# Ranking variants of a minibinder against acetoacetate decarboxylase

The target was acetoacetate decarboxylase from Solirubrobacter.

Target sequence: MPHPPAPWQLNGELVIVPAFTAGRQVGGVMLADYTSGTLVYRELIVFSHATTKGMVVSHIYVDDPQSMSGGHEIWGLPKELATFTYERSSFTARQGDTTLLQAKVRRRPGFLPIVIPTPITSSAGQTIGRARIKAAPALVELQIPATSPFAYLGLAGRHVALAGDDLRLHMPPPS

Starting binder: MNLELFFYQKDNGDAVLELVVDDDGDEYIYSLVFEKDDDPDKVIVRVKKEKNGKLLDEKIKKFPKNDKDINEHLVKMIF

Structure prediction before any mutation:
């Protein structure tokens, strides 16, 4: 199965939406648009909760088959293929005829350089990614249809978020 | 100026969102903490601002565990 080996360097833009789940755990979503680096693709990550070993990814969708293969084989992430569109500040993720999520993002250009250590735990162990972004606060409205596989998490509605320009993400192999 | 954003869970179960700012020898910590309440039907949300280990500001609210709009209420609490 062809995919680039770790580490991956992924550059683009990022929106992070932390939120309480219906189970009263801290989870959220991450919306990424990687426009250069190891691979070029878009990504939706759904976090169900955090642990002392990192954030737990319950659902993850990408629009690139090499990213799906590498995510699965290198990091044990349960990546599935999806399609993504941007339209007038709306991000929409679909899988076939099913809408997974729609996000309306109200943001301004980033102005604060931030480093976000991204510890992720999965079947392959722990990986500590490192995202460097130029960030600003954002407001995000999430629409999550009941047919979405992660609708049970209760993440729909309005959120304070962090939107980042000039994303540089380093993903090392798992330790 | 260096900024780092952390998401983690404490051993006691508290969930933490934390922004650490190092600015010209000063350390600022902005925290959002989700805590258990003694009332099992409630959750506590704490928003803190610290400078060099010293608490400068703190807001605390209790919410029902079944509050379906808790994320919207958190937006209002922060701003």
């Amino acid at each position: 199965m062809p995919h680039p080996p770790a580490p991956w360097q992924l550059n683009g833009e990022l929106v992070i939406v932390p939120a309480f789940t219906a189970g009263r755990q801290v989870g959220g979503v991450m919306l990424a648009d990687y426009t250069s680096g190891t691979l070029v693709y878009r990504e939706l990550i759904v976090f169900s909760h955090a642990t002392t070993k990192g954030m737990v990814v319950s659902h993850i969708y990408v629009d690139d088959p090499q990213s799906m293969s590498g995510g699965h084989e290198i990091w044990g992430l349960p990546k599935e293929l999806a399609t993504f569109t941007y339209e007038r500040s709306s991000f929409t993720a679909r899988q076939g005829d099913t809408t997974l999520l729609q996000a309306k993002v109200r943001r301004r250009p980033g102005f604060l350089p931030i480093v976000i250590p991204t510890p992720i735990t999965s079947s392959a162990g722990q990986t500590i990614g490192r995202a460097r972004i130029k960030a600003a606060p954002a407001l995000v409205e999430l629409q999550i249809p009941a047919t979405s596989p992660f609708a049970y998490l209760g993440l729909a509605g309005r959120h304070v978020a962090l939107a980042g320009d000039d994303l540089r993400l380093h993903m090392p192999p798992p330790s | 100026m260096n900024l780092e954003l952390f998401f983690y869970q404490k051993d006691n179960g508290d969930a933490v969102l934390e922004l650490v700012v190092d600015d010209d020898g000063d350390e600022y910590i902005y925290s959002l903490v989700f805590e258990k309440d003694d009332d099992p039907d409630k959750v506590i949300v704490r928003v803190k601002k610290e400078k060099n280990g010293k608490l400068l500001d703190e807001k605390i609210k209790k919410f029902p565990k079944n509050d379906k709009d808790i994320n919207e209420h958190l937006v209002k609490m922060i701003f």

All structures and binding outcomes described here were predicted by computer, not measured.

## 1. L5V/I70F/N71D

The first variant, L5V/I70F/N71D, was predicted to destabilize the complex. In the starting binder, L5 lay against target I116 and I70 against target F20, while N71 hydrogen-bonded to the backbone of F20. The variant could not be placed reliably on the target, so its contacts offered no explanation. The starting design remained the running best.

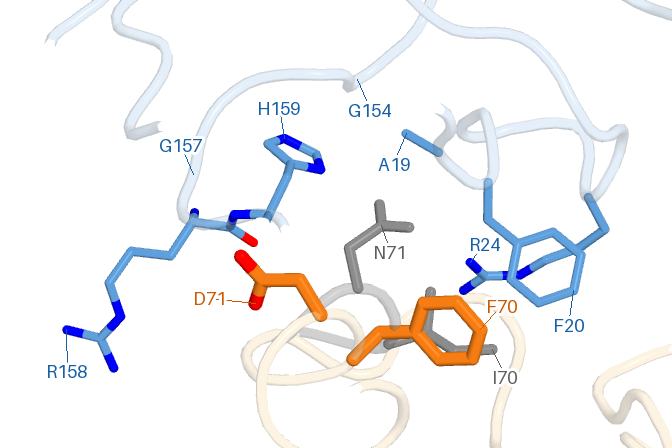
N71D and I70F laid onto the earlier pose near target F20 and H159, with old side chains gray, new ones orange and target residues blue. Only one of the repeated predictions is pictured each time, with dashes for its possible hydrogen bonds; the discussion ignores those that don't recur across predictions.

## 2. E4V/L5I/F34M

E4V/L5I/F34M left the predicted stability of the complex about the same and was not kept. Binder V4 settled against target P117, and M34 touched target F20 and R24. Binder I5 reached target L162 but gave up leucine's contact with I116 and backbone hydrogen bond with V115. Gains and losses may have canceled.

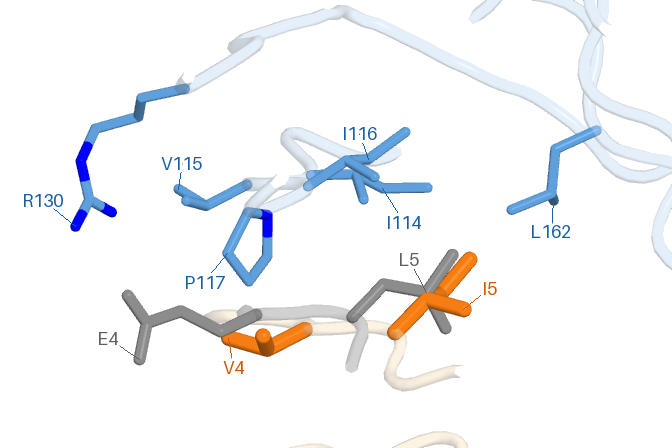
L5I and E4V beside target V115, I116, P117 and L162.

## 3. L3G

The single replacement L3G was predicted to stabilize the complex greatly and became the running best. Leucine, in the binder's first strand, had rested on target L112 and I114. Glycine surrendered that packing but kept the backbone hydrogen bond with target V115 and added one with P113. Nearby, binder M1, E4 and L5 gained contacts with target L112, P117 and L162, respectively.

Glycine is usually unfavorable in a strand. Here, removing the side chain probably let the binder and target strands pair more closely.

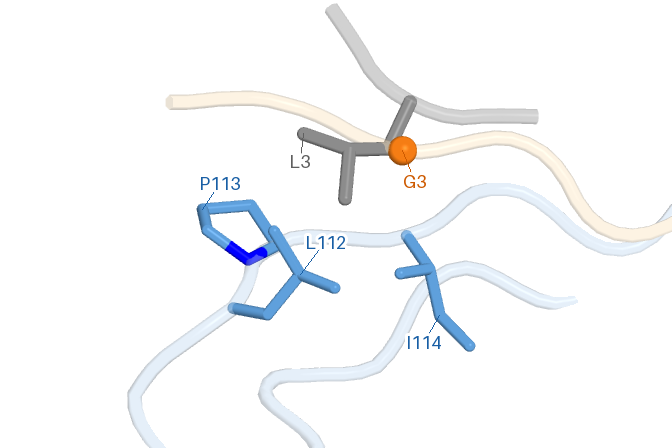
L3G beside target L112, P113 and I114.

## 4. G3V/Q9E/K65E

Made on the L3G design, G3V/Q9E/K65E was predicted to destabilize the complex severely. Binder V3 touched target L112 and I114, as leucine had, while the hydrogen bond with P113 and the neighboring contacts gained with glycine disappeared. Binder E9 still met target T51, and E65, in a loop, formed a salt bridge with target R24. That charge pair apparently could not offset the poorer strand pairing.

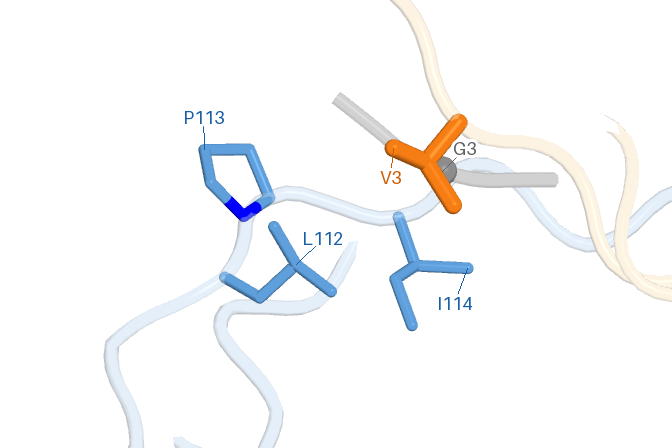
G3V with target L112, P113 and I114.

## 5. G3M/V43Q/E72L

A large destabilization was predicted for G3M/V43Q/E72L. Binder M3 leaned on target I114 but lacked the backbone bond to P113, suggesting that a flexible side chain obstructed pairing much as a branched one did. In the binder's helix, E72L removed a salt bridge with target R158, although binder D69 formed one instead. Binder position 43 traded target R24 for F20.

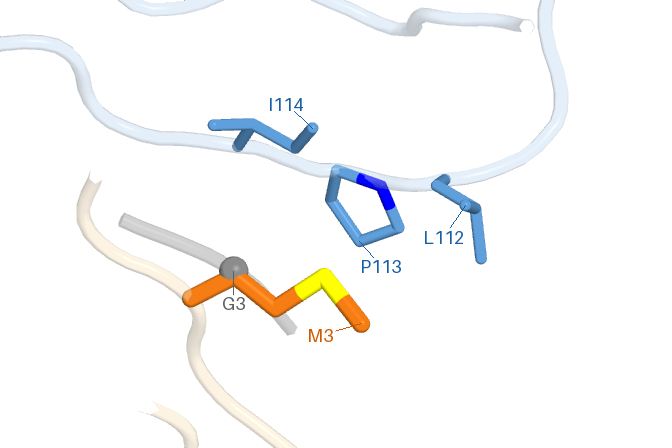
G3M next to target L112, P113 and I114.

## 6. N71E/E72L/I78L

The helix replacements N71E/E72L/I78L were predicted to destabilize the complex strongly. They removed the binder asparagine that bonded to the backbone of target F20 and the glutamate that paired with target R158, and reshaped the side chain resting on target V160. No dependable bound structure emerged, so the cost could not be divided among them.

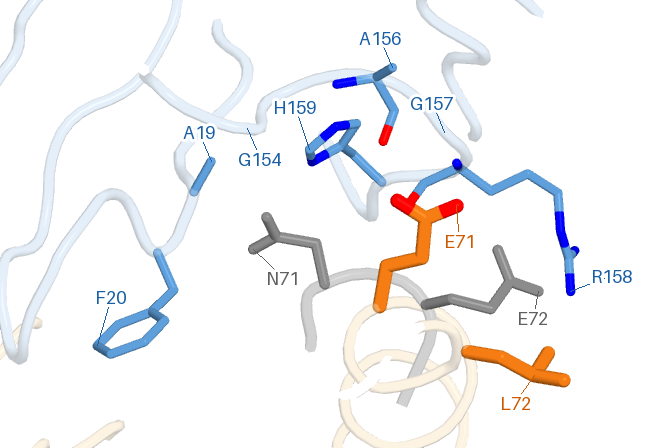
N71E and E72L laid onto the earlier pose near target F20, R158 and H159.

## 7. M1Y/G3M

With M1Y/G3M, the complex was predicted to be far less stable. Binder Y1 only grazed target L112, where methionine had made firm contact. Binder M3 again lacked the hydrogen bond with target P113, and packing against target P117 and L162 was lost. A new salt bridge between binder E4 and target R130 was evidently too little compensation.

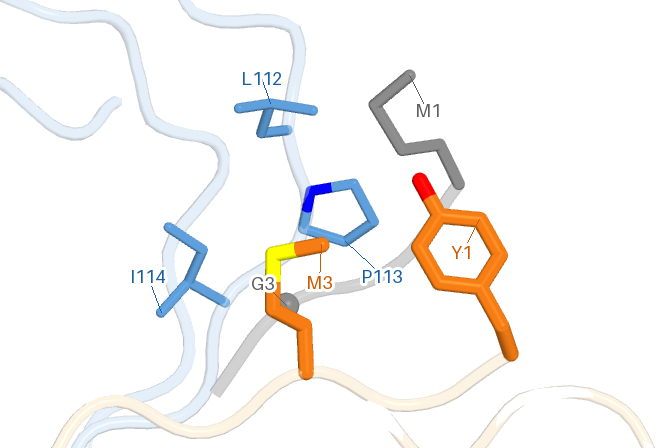
G3M and M1Y alongside target L112, P113 and I114.

## 8. L17M/L19V/N71L

L17M/L19V/N71L was predicted to destabilize the complex sharply. In the running best, L17 of the second strand touched target P18, while L19 hardly reached the target. The variant's placement was too uncertain to interpret. Leucine's side chain cannot make the hydrogen bond that binder N71 made to target F20, a plausible cause that this variant did not isolate.

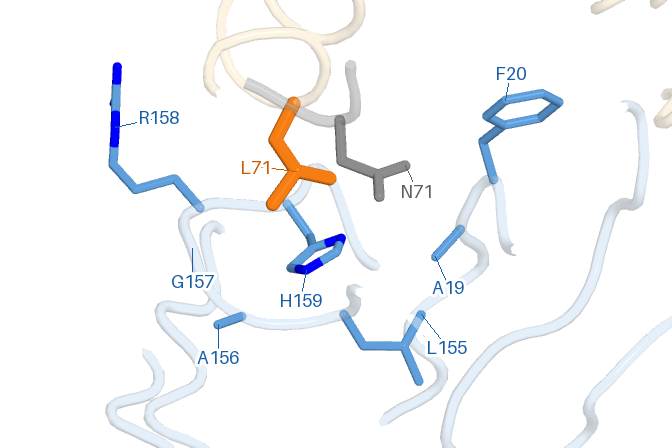
N71L laid onto the earlier pose near target A19, F20 and H159.

## 9. L19M/K36Q

The prediction for L19M/K36Q was a destabilized complex. The longer binder M19 reached target I114, but Q36, in the third strand, lost lysine's contact with target R24, and binder V43 also parted from R24. The added hydrophobic contact may have been worth less than the packing lost around the arginine.

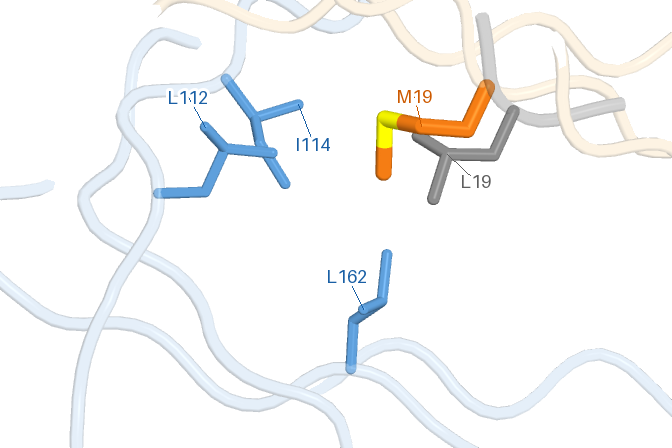
L19M among target L112, I114 and L162.

## 10. G3V/V47I

G3V/V47I was predicted to destabilize the complex. Binder position 47 made no lasting target contact with either side chain, which pointed toward G3V. Valine again packed against target L112 and I114 at the expense of the P113 hydrogen bond and the neighboring contacts. The penalty was smaller than in variant 4, so the accompanying replacements probably mattered too.

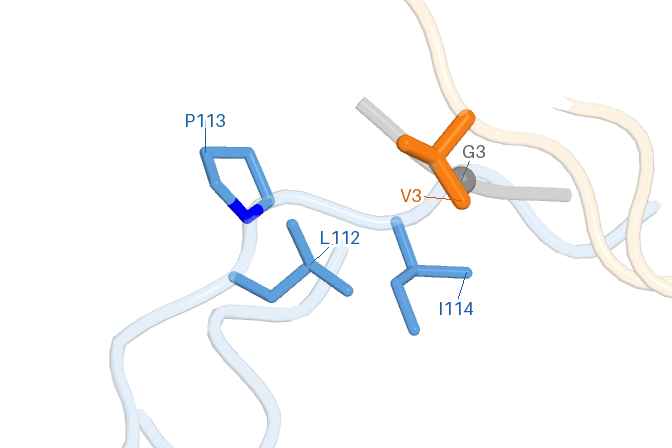
G3V near target L112, P113 and I114.

## 11. F6Y/I70F/V75Q

For F6Y/I70F/V75Q, the predicted destabilization was large. Binder Y6 and F70 kept their target partners, P117 and F20. Binder V75 had nestled among target L139, R158, H159 and V160, whereas Q75 touched only V160, and the salt bridge from binder E72 to R158 broke. A longer, polar side chain probably fitted poorly where compact valine had seated the helix.

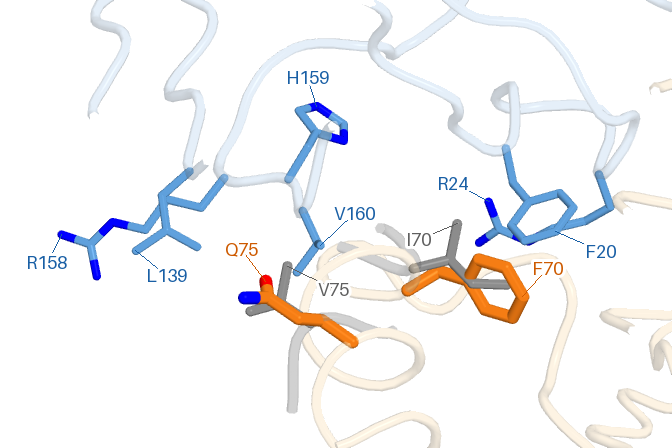
V75Q and I70F with target F20, L139, R158, H159 and V160.

## 12. F6M/V16L/V21M

F6M/V16L/V21M was predicted to stabilize the complex, and all three replacements joined L3G in the running best. Their own contacts explained little: binder M6 left target P117, L16 only brushed the target, and M21 touched target L112 as valine had.

Elsewhere, binder F7 gained target V26 and F47, and binder Y8 gained target A50, although binder E4 and A15 lost packing. The benefit may have come indirectly, through a better-seated first strand.

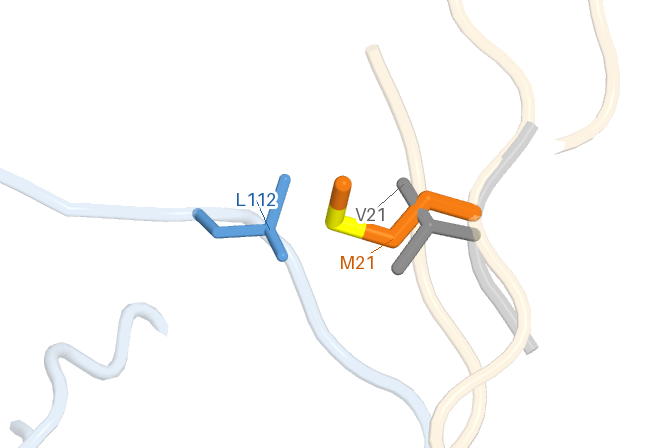
V21M beside target L112.

## 13. E35D/N71D

Against the new running best, E35D/N71D was predicted to destabilize the complex greatly. Binder E35 had scarcely touched the target. Binder D71 lost the hydrogen bond to the backbone of target F20 and, as the binder shifted, formed salt bridges with target R106 and R108. Binder M1, F7 and Y8 lost contacts.

Aspartate resembles asparagine in shape but is charged and lacks its hydrogen-bond donor, which may explain why the helix did not stay in place.

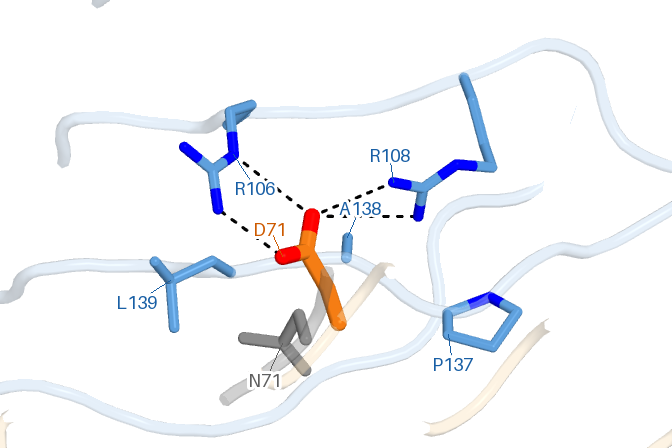
N71D near target R106, R108 and L139, with the old binder laid onto the new pose.

## 14. E4Y/V43R

A less stable complex was predicted for E4Y/V43R. Binder Y4 covered target V115 as well as P117, but R43, in the fourth strand, lost valine's contact with target R24. Binder G13 and D14 also lost their bonds to R24, which bonded instead to the backbone of binder K65 and N66. Repulsion between the arginines may have driven this rearrangement.

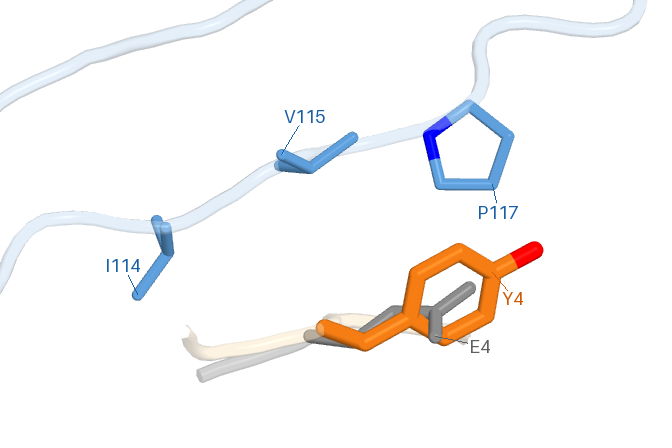
E4Y alongside target I114, V115 and P117.

## 15. M6F/F34I

M6F/F34I was predicted to stabilize the complex and was carried forward as the running best. The restored binder F6 only skimmed target P117, and I34, in the third strand, kept phenylalanine's target partners, F20 and R24.

Binder D11 gained a hydrogen bond to target T52 and binder V43 reached target A22, while other contacts came and went. The smaller isoleucine may have let the sheet settle better, but neither replacement was tested alone.

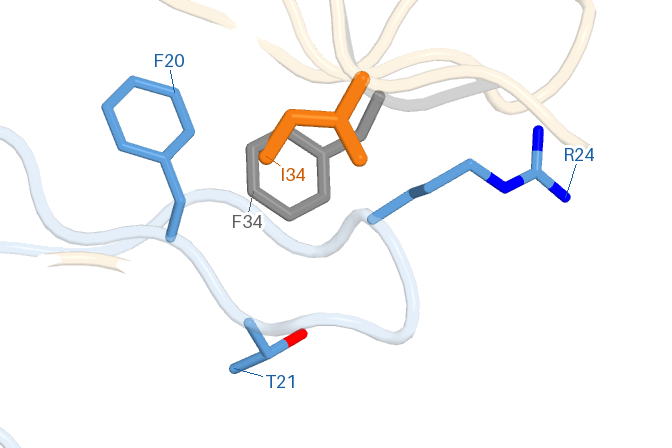
F34I beside target F20, T21 and R24.

## 16. N66V/I78T

N66V/I78T brought a large predicted destabilization of the complex. Binder loop position 66 stayed at the fringe of the interface. T78 still touched target V160, but threonine offers less hydrophobic surface than isoleucine, probably a poorer match for valine. Farther away, binder F7 lost target I16 and F47, and binder Y8 lost target A50.

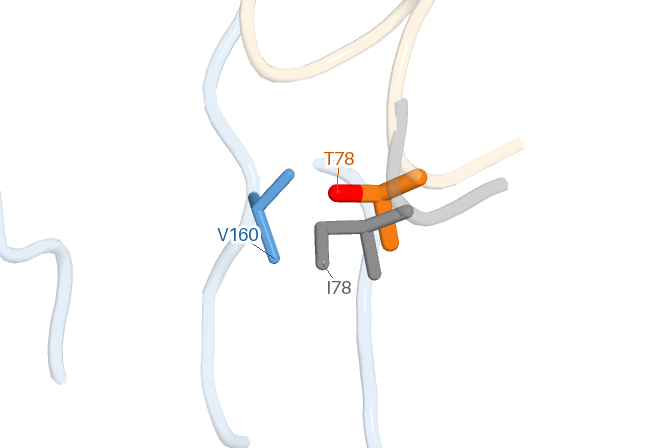
I78T next to target V160.

## 17. G3V/Q9E/V33E

G3V/Q9E/V33E was predicted to destabilize the complex severely. Binder V3 once more lacked the backbone bond with target P113. Binder E9 kept its backbone pairing with target A50 but lost glutamine's hydrogen bond to the backbone of target R24, plausibly because a carboxylate cannot donate one. Binder position 33 had no stable target contact before or after.

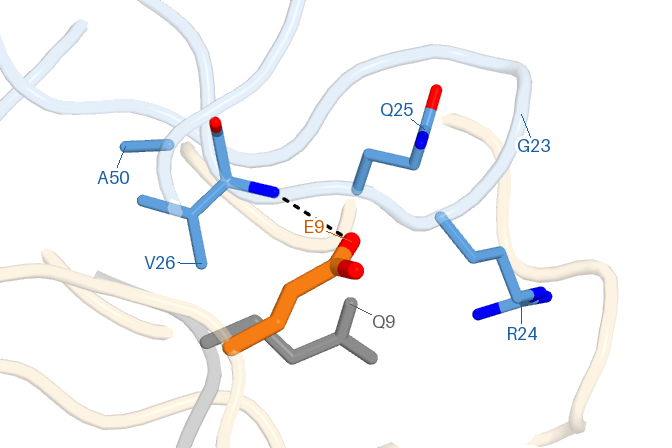
Q9E near target R24, Q25 and A50.

## 18. I34L/I70E

With I34L/I70E, the complex was predicted to be strongly destabilized. Binder L34 extended its contacts to target Q25 and V26, while E70 kept target F20 but lost T21. The binder shifted, and its F7 and Y8 lost packing. Either leucine's different branching or a charge against the ring of F20 could have been responsible.

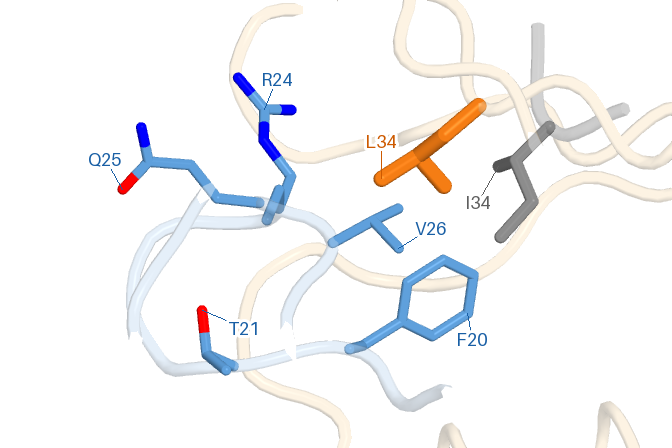
I34L among target F20, R24, Q25 and V26.

## What the predictions favor

The best design overall was variant 15, carrying L3G/V16L/V21M/F34I relative to the start. Its interface was modelled with confidence, and its complex was predicted to be far more stable than the starting one.

Final binder: MNGELFFYQKDNGDALLELVMDDDGDEYIYSLVIEKDDDPDKVIVRVKKEKNGKLLDEKIKKFPKNDKDINEHLVKMIF

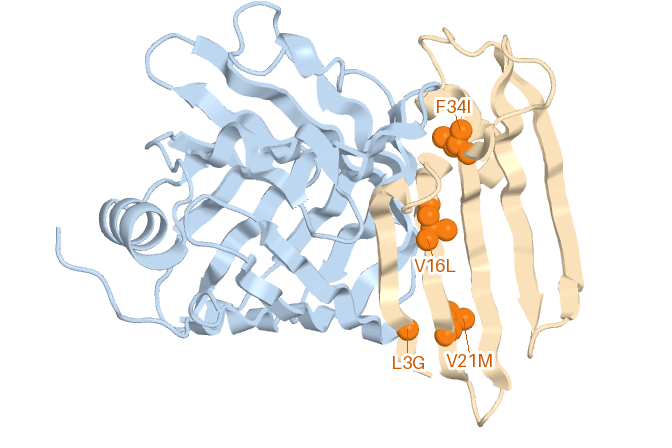
The final complex, with the target pale blue, the binder pale orange and side chains that differ from the start as orange spheres.

The predictions favor a first strand that pairs backbone to backbone with target P113 and V115. Glycine at binder position 3 was the only replacement shown to help on its own, and leucine, valine and methionine there all lacked the P113 bond. Along that strand, the favored design has hydrophobic L5 on target I116, aromatic F7 among target I16, P18, F47 and M55, Y8 over target A50, and the amide of Q9 at the backbone of target R24.

Around target F20, the predictions favor hydrophobic side chains, with isoleucine at binder positions 34 and 70. The helix did best with asparagine at 71 for the F20 backbone, glutamate at 72 opposite target R158, and nonpolar V75 and I78 against target V160. These preferences are less certain, since they rest on combined replacements.

The predictions argue against adding a side chain at binder position 3, replacing N71, placing polar residues at 70, 75 or 78, and putting arginine at 43, near target R24. New salt bridges or extra packing did not rescue variants that had lost the hydrogen bond to the backbone of target P113 or F20.